User: The target is a winged helix DNA-binding domain-containing protein from Bacillota.

Target sequence: MIKGRETFKIFESNIRLKMVAGLSKSNLTYNQLRELCNCSDGNIATHTKKLVSAGFIDVKKEFVNNKPKTTYNLTEYGQKEFKEYIKFLKKIIEETEK

Starting binder: SAQTKLLLAQAARYIRLFPLLDLPGGAFENFLIANDPDSPEKPDQAAVAEFKKRLAEFNAQDAKDQAAMAQLVKEHEEAD

In silico complex, binder last:
């Protein structure tokens, strides 16, 4: 049996998978994440908190034109763990196709 | 095994999700522009609409897969 890492549980949420996959392509704002994930403001808060606590993303809060703007980026650790997760999934597929 | 089936469902989700972010014509990029009011660029609304359509299709299929997986888990538990 191929074993995954404990951190891979972070990716088991559909919402968190969408967040990390999108962030692997570009830094995203709060609004971009919400629209990509098709989720409530509460869901954004809950799931981004989990990703921050795991060390997968950073949050930058700034003012643009005197309005608050929140931007998220995938950390180097988050990117590495996501790549490992993708490798893990590919191994699972290969084992089933034998 | 039930664990293997659940992992394959996760793999299928990734396989359907990731190409969505690489759609031709910059669909994802235009979707991002459309959802950032501070962007100096104007989004191509046709590309935005295409991305939104594909995203909705992904979400609908994912909801079906989640329901099917939940049913499989329930049936497996009842067989024990």
């Amino acid at each position: 049996m191929i074993k995954g890492r404990e951190t891979f549980k972070i990716f088991e949420s559909n919402i968190r998978l969408k967040m990390v996959a999108g962030l692997s392509k570009s830094n995203l704002t709060y609004n971009q994440l919400r629209e990509l994930c098709n989720c409530s403001d509460g869901n954004i808060a809950t799931h981004t908190k989990k990703l921050v606590s795991a060390g997968f993303i950073d949050v930058k809060k700034e003012f643009v034109n005197n309005k608050p703007k929140t931007t998220y980026n995938l950390t180097e650790y988050g990117q590495k763990e996501f790549k490992e997760y993708i490798k893990f999934l590919k191994k699972i597929i290969e084992e089933t196709e034998k | 095994s039930a664990q293997t089936k659940l992992l394959l469902a996760q793999a299928a989700r990734y396989i359907r999700l990731f190409p969505l972010l690489d759609l031709p014509g910059g669909a994802f990029e235009n979707f991002l522009i459309a959802n950032d009011p501070d962007s100096p660029e104007k989004p191509d609304q046709a590309a935005v609409a295409e991305f939104k359509k594909r995203l909705a299709e992904f979400n609908a299929q994912d909801a079906k897969d989640q329901a099917a997986m939940a049913q499989l888990v329930k049936e497996h538990e009842e067989a024990d």

Model: All structures and binding outcomes here are computed predictions, not measurements.

User: What happens on changing binder leucine 17 to glutamine and leucine 55 to valine?

Model: Binder Leu17, in helix 1, touches target Leu17, Lys18 and Ala21; Leu55, in helix 3, touches target Leu36. The pair is predicted to be strongly deleterious, so the start remains the incumbent. Gln17 reaches only Lys18, and Val55 loses Leu36. Polarity at 17 may suit this largely nonpolar patch poorly, though either change could be responsible.

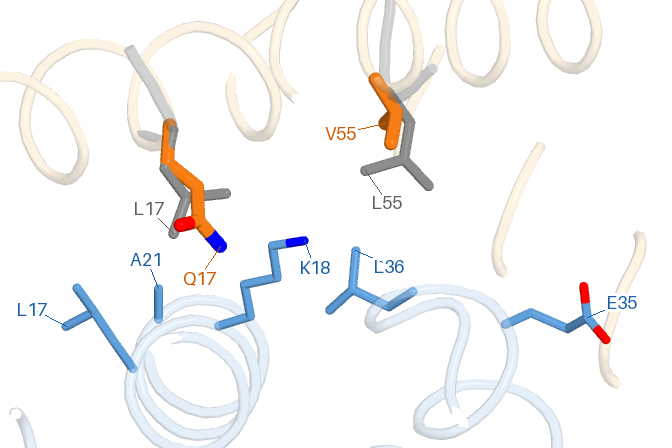
Leucine 17 to glutamine and leucine 55 to valine, old side chains gray and new orange, with target Leu17, Lys18, Ala21 and Leu36 in blue. Throughout, dashed lines are the polar contacts of just the one model drawn; the text follows the consensus of the predictions, so the two can differ.

User: And arginine 13 to phenylalanine?

Model: Arg13, in helix 1, lies against target Asn14 and Leu17. The change is computed to be favorable and joins the incumbent. Phe13 keeps those partners and adds target Lys18, while binder Gln10 gains hydrogen bonds to target Asn14 and the Phe11 backbone. The ring probably covers nonpolar surface without putting positive charge beside Lys18.

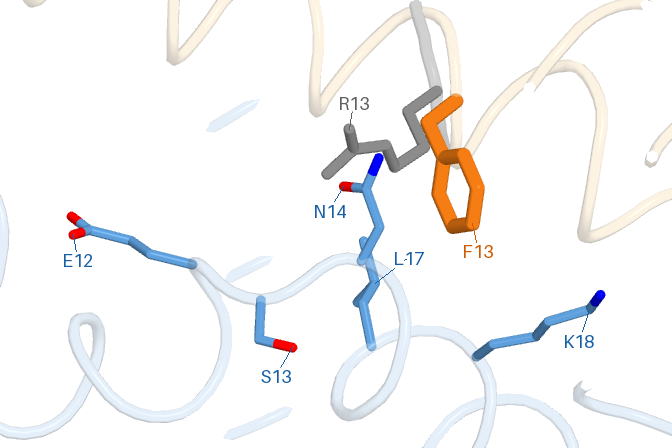
Arginine 13 to phenylalanine, with target Asn14, Leu17 and Lys18.

User: What about tyrosine 14 to leucine?

Model: From helix 1, Tyr14 meets target Phe82 and Ile86. Leucine is predicted to be beneficial and is carried forward. It touches target Leu17 and Phe82, and binder Phe18 now reaches Phe82 and Ile86. A smaller hydrophobic residue may let the helix settle better.

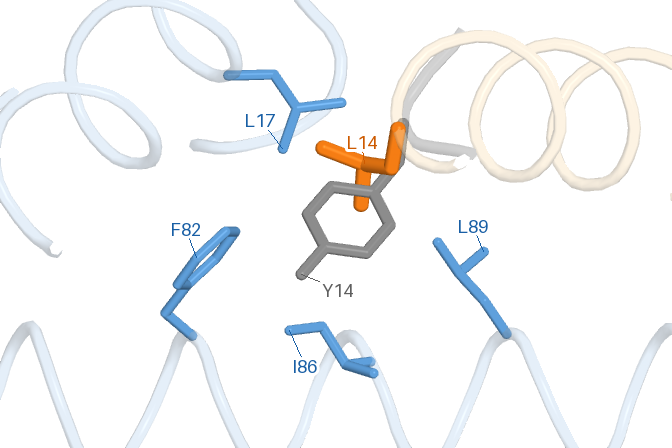
Tyrosine 14 to leucine, with target Leu17, Phe82 and Ile86.

User: Alanine 2 to leucine, with asparagine 59 to aspartate?

Model: Ala2, in helix 1, has no lasting target contact; Asn59, in helix 3, hydrogen-bonds to target Lys18. This variant is predicted to be helpful and becomes the incumbent. Leu2 stays off the target, while Asp59 forms a salt bridge with Lys18. Charge pairing is a plausible reason, but neither change appears alone.

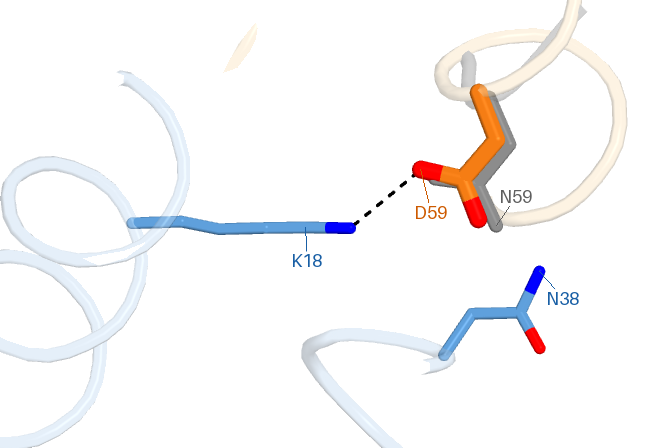
Asparagine 59 to aspartate, with target Lys18 and Asn38.

User: How about phenylalanine 13 to tryptophan plus leucine 17 to tyrosine?

Model: Phe13 covers target Asn14, Leu17 and Lys18, and binder Leu17 meets target Lys18 and Ala21. Together the changes are computed to be unfavorable. The new rings keep those partners, but contacts elsewhere with target Phe82, Lys25 and Asn14 drop away, suggesting that the added bulk displaces neighbors.

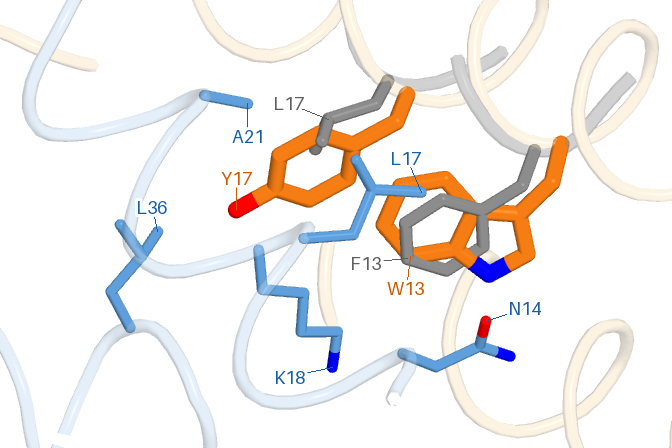
Phenylalanine 13 to tryptophan and leucine 17 to tyrosine, with target Asn14, Leu17, Lys18 and Ala21.

User: Leucine 55 to glutamine and aspartate 80 to glutamine?

Model: Leu55 rests on target Leu36; Asp80, at the binder's tail, is outside the interface. The pair is predicted to be neutral and is not kept. Gln55 hydrogen-bonds to the backbone of target Glu35 and Leu36, perhaps offsetting lost packing, while Gln80 finds no partner.

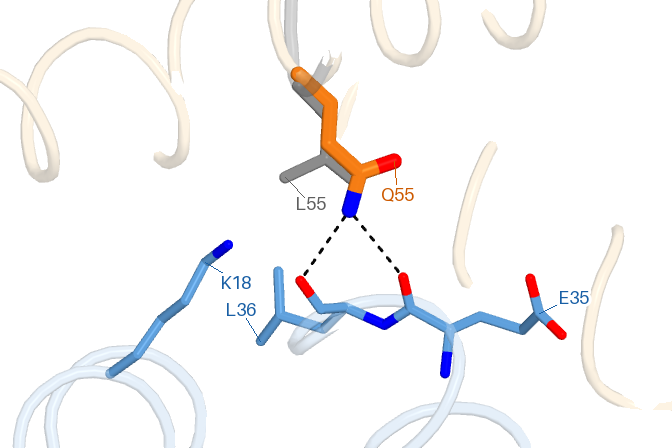
Leucine 55 to glutamine, with target Glu35 and Leu36.

User: What of glutamine 10 to isoleucine with leucine 14 to phenylalanine?

Model: Gln10, in helix 1, hydrogen-bonds to target Asn14, Tyr85 and the Phe11 backbone; Leu14 touches target Leu17 and Phe82. This variant is predicted to be harmful. Both new residues contact target Leu17, Tyr85 and Leu89, but isoleucine cannot supply those hydrogen bonds. That loss, or crowding by the ring, may outweigh the added packing.

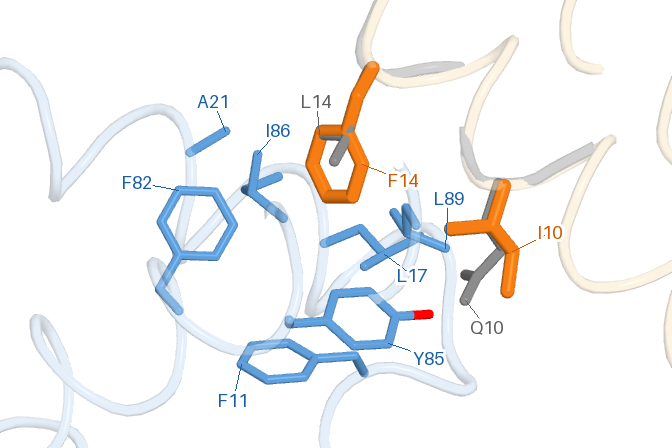
Glutamine 10 to isoleucine and leucine 14 to phenylalanine, with target Leu17, Phe82, Tyr85 and Leu89.

User: Alanine 68 to glutamate?

Model: Ala68 sits in helix 3, away from the target. The change is predicted to be harmless, and the incumbent stands. Glu68 is probably too distant to matter.

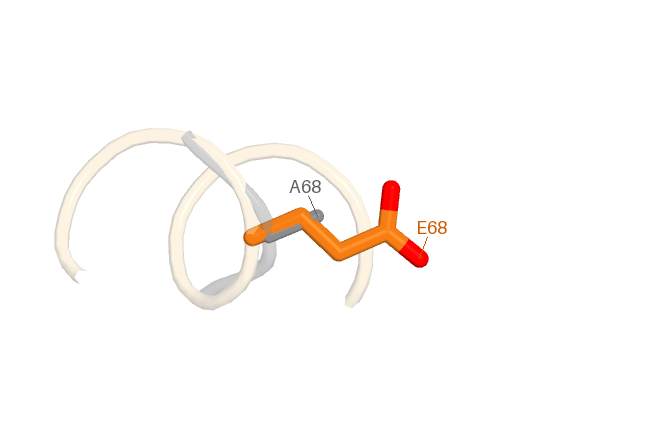
Alanine 68 to glutamate, with no target residue near enough to draw.

User: And leucine 32 to lysine with leucine 55 to methionine?

Model: Leu32, in helix 2, touches target Leu28 and Gln32, its backbone hydrogen-bonding to the latter; Leu55 meets target Leu36. The variant is computed to be neutral and is set aside. Those contacts survive, and Lys32 adds a hydrogen bond to target Ser26, possibly balanced by binder Gln10 losing its bond to target Asn14.

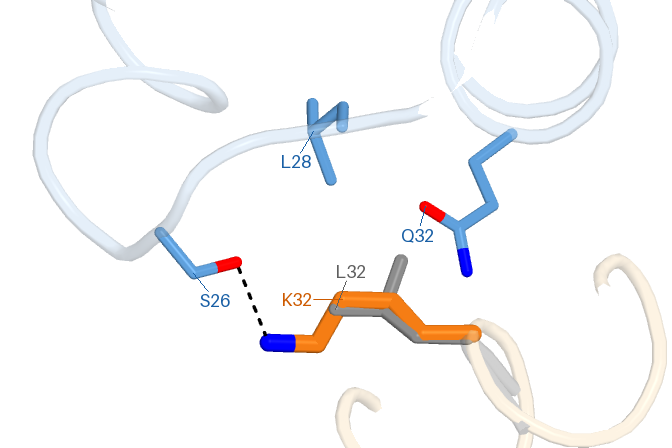
Leucine 32 to lysine, with target Ser26, Leu28 and Gln32.

User: What does aspartate 22 to glycine do?

Model: Asp22, in helix 1, forms a salt bridge with target Lys25. Replacing it is predicted to be harmless, though the incumbent stays. Gly22 loses the bridge, which may be worth little because water competes for such charges.

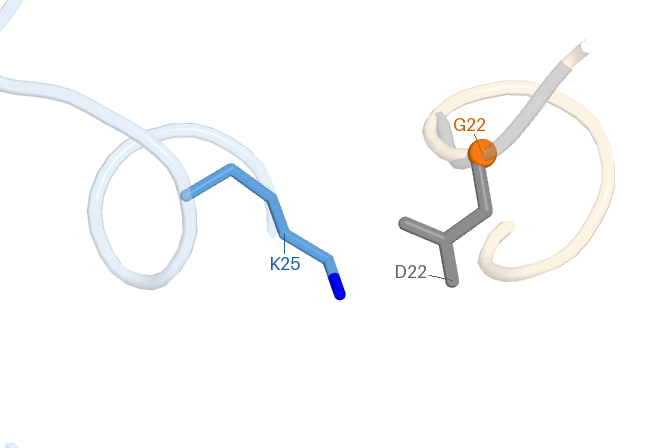
Aspartate 22 to glycine, with target Lys25.

User: Leucine 32 to arginine?

Model: Leu32 lies against target Leu28 and Gln32. Arginine is predicted to be neutral and is not adopted. It retains these contacts and hydrogen-bonds to target Ser26. As with lysine, its long carbon stem seems to stand in for leucine.

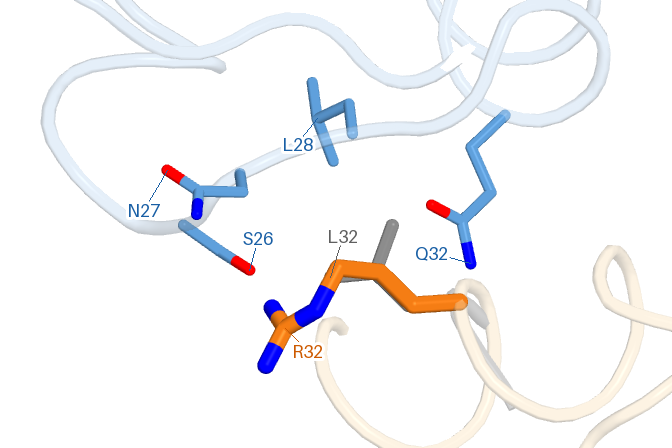
Leucine 32 to arginine, with target Ser26, Leu28 and Gln32.

User: How does phenylalanine 58 to glutamine fare?

Model: Phe58, in helix 3, leans on target Lys18. The change is computed to be unfavorable. Gln58 makes no lasting contact, and binder Leu14, Leu17 and Phe28 each lose some target packing, so the ring probably braces the surrounding interface too.

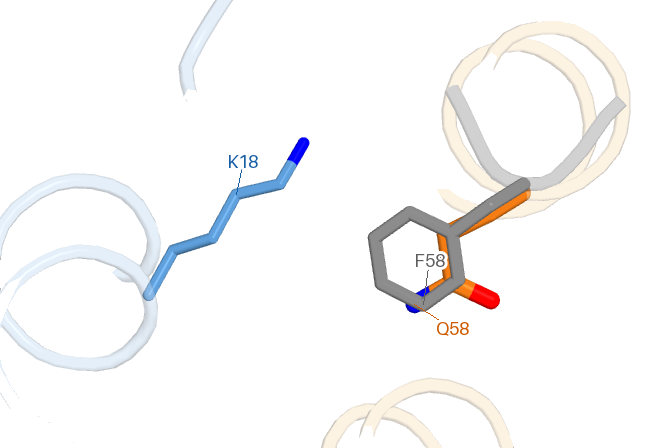
Phenylalanine 58 to glutamine, with target Lys18.

User: Leucine 17 to aspartate?

Model: Binder Leu17 sits against target Lys18 and Ala21. Aspartate is predicted to be severely harmful. It engages neither, despite the lysine's opposite charge, and binder Phe18 loses target Lys25. Stripping water from a carboxylate in this spot is likely costly.

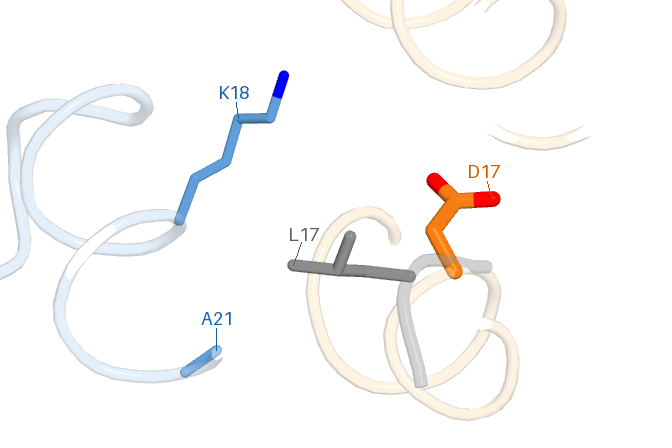
Leucine 17 to aspartate, with target Lys18 and Ala21.

User: And leucine 17 to alanine with leucine 32 to lysine?

Model: The first leucine touches target Lys18 and Ala21, the second target Leu28 and Gln32. This pair is predicted to be neutral, leaving the incumbent in place. Ala17 falls short of the target, while Lys32 again bonds to target Ser26. Unless lysine masks a loss, position 17 appears to tolerate shrinking better than polarity.

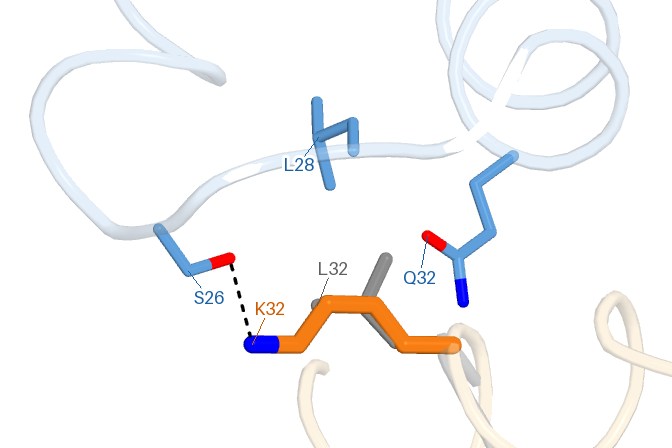
Leucine 32 to lysine, with target Ser26, Leu28 and Gln32.

User: What about leucine 7 to glycine?

Model: Leu7, in helix 1, contacts target Phe88, Leu89 and Ile92. Glycine is computed to be neutral and is not retained. It only grazes Leu89 and Ile92, and binder Gln10 gives up some hydrogen bonding while picking up Leu89. The contacts do not explain why this costs so little.

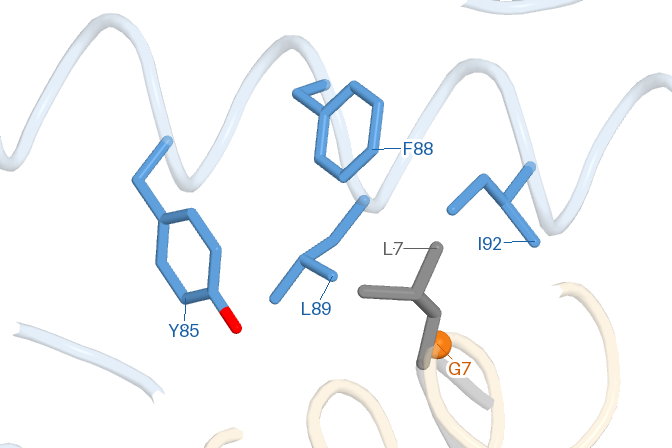
Leucine 7 to glycine, with target Phe88, Leu89 and Ile92.

User: Leucine 14 to glycine, with aspartate 36 to glutamate?

Model: Leu14 meets target Leu17 and Phe82, and Asp36, in a loop, pairs with target Lys69. The combination is predicted to be deleterious. Glu36 preserves the salt bridge, whereas Gly14 loses its target contacts. A cavity or a looser helix could be the cause, though glutamate may contribute.

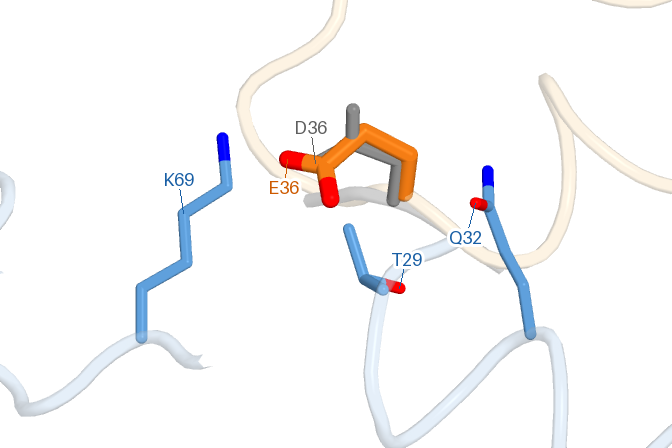
Aspartate 36 to glutamate, with target Thr29, Gln32 and Lys69.

User: Phenylalanine 18 to tyrosine plus aspartate 59 to proline?

Model: Phe18, in helix 1, touches target Lys25, Phe82 and Ile86; Asp59 pairs with target Lys18. This variant is computed to be highly unfavorable. Tyr18 trades target Ile86 for Ala21 and a hydrogen bond to Ser24, while Pro59 loses the salt bridge and may distort helix 3. Their effects cannot be separated.

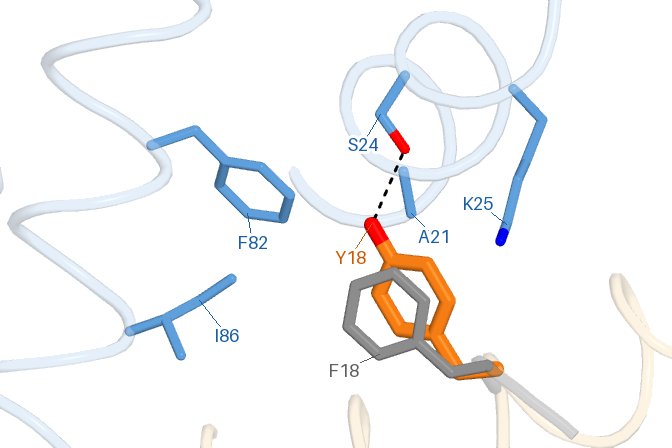
Phenylalanine 18 to tyrosine, with target Ala21, Ser24, Lys25, Phe82 and Ile86.

User: And phenylalanine 28 to asparagine?

Model: Phe28, in helix 2, spans target Lys25 and Leu36. Asparagine is predicted to be harmful. It reaches neither, presumably being too short and polar to replace the ring.

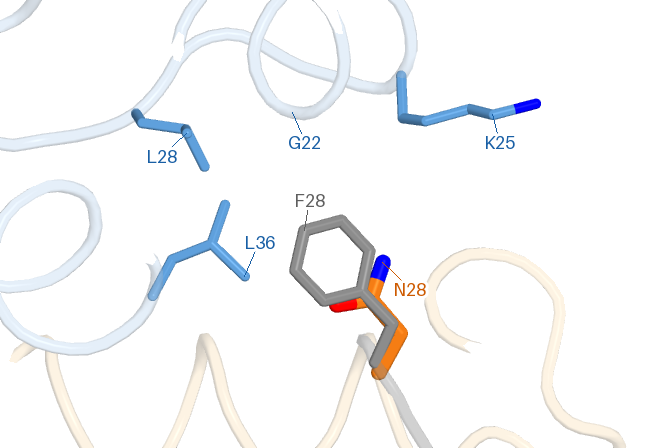
Phenylalanine 28 to asparagine, with target Lys25 and Leu36.

User: Leucine 8 to methionine with aspartate 59 to tyrosine?

Model: Leu8, in helix 1, lies along target Ile92, Ile93 and Thr96; Asp59 bridges to target Lys18. The pair is predicted to be deleterious. Met8 keeps its partners, and Tyr59 hydrogen-bonds to target Lys18 and the Leu36 and Cys37 backbone, but binder Phe58 loses Lys18. The new bonds may not repay the lost charge pairing and packing, although methionine could share the blame.

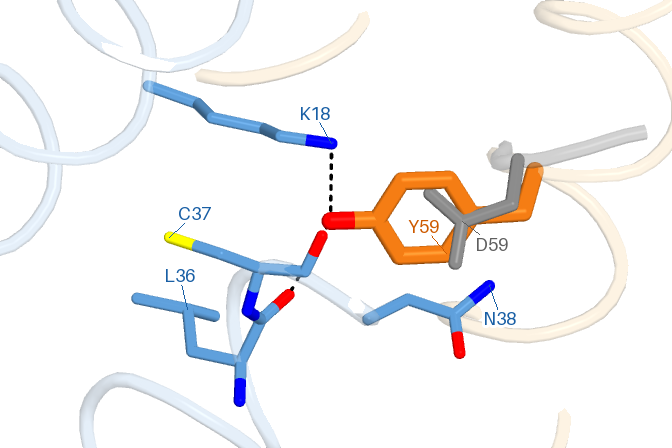
Aspartate 59 to tyrosine, with target Lys18, Leu36, Cys37 and Asn38.

User: Which variant ranks highest overall?

Model: The incumbent, which combines alanine 2 to leucine, arginine 13 to phenylalanine, tyrosine 14 to leucine and asparagine 59 to aspartate. It is computed to be far more favorable than the start, with a confidently predicted interface.

Its sequence: SLQTKLLLAQAAFLIRLFPLLDLPGGAFENFLIANDPDSPEKPDQAAVAEFKKRLAEFDAQDAKDQAAMAQLVKEHEEAD

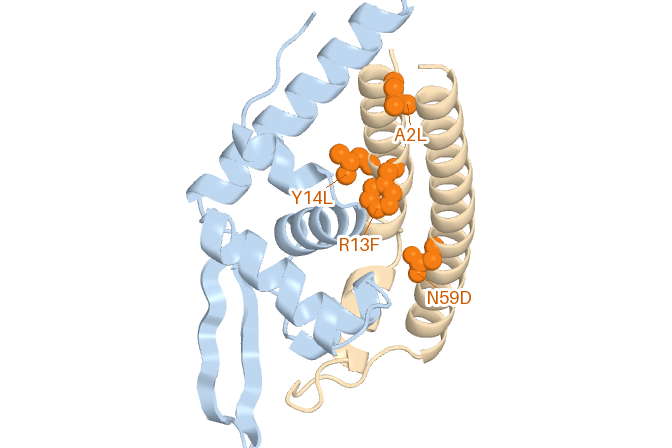
The whole complex, target pale blue and binder pale orange, with side chains that differ from the start as orange spheres.

User: What does this target want from a binder?

Model: The predictions favor a hydrophobic helix 1 face over target Leu17, Ala21, Phe82 and Ile86, with phenylalanine at binder 13 and 18, leucine at 14 and a modest nonpolar residue at 17, alongside hydrogen-bonding Gln10. They favor flanking target Lys18 with binder Phe58 and Asp59, and spanning target Lys25 and Leu36 with Phe28. Support for positions 10, 18 and 59 comes only from paired changes.

Binder positions 7, 22, 32, 68 and 80 tolerate the replacements tried, and 55 accepts glutamine or methionine. The predictions argue against polarity at 17, especially aspartate, and against swapping the rings at 28 or 58 for amides. Less certainly, they disfavor enlarging 13 and 17 together, glycine or a ring at 14, and proline or tyrosine at 59.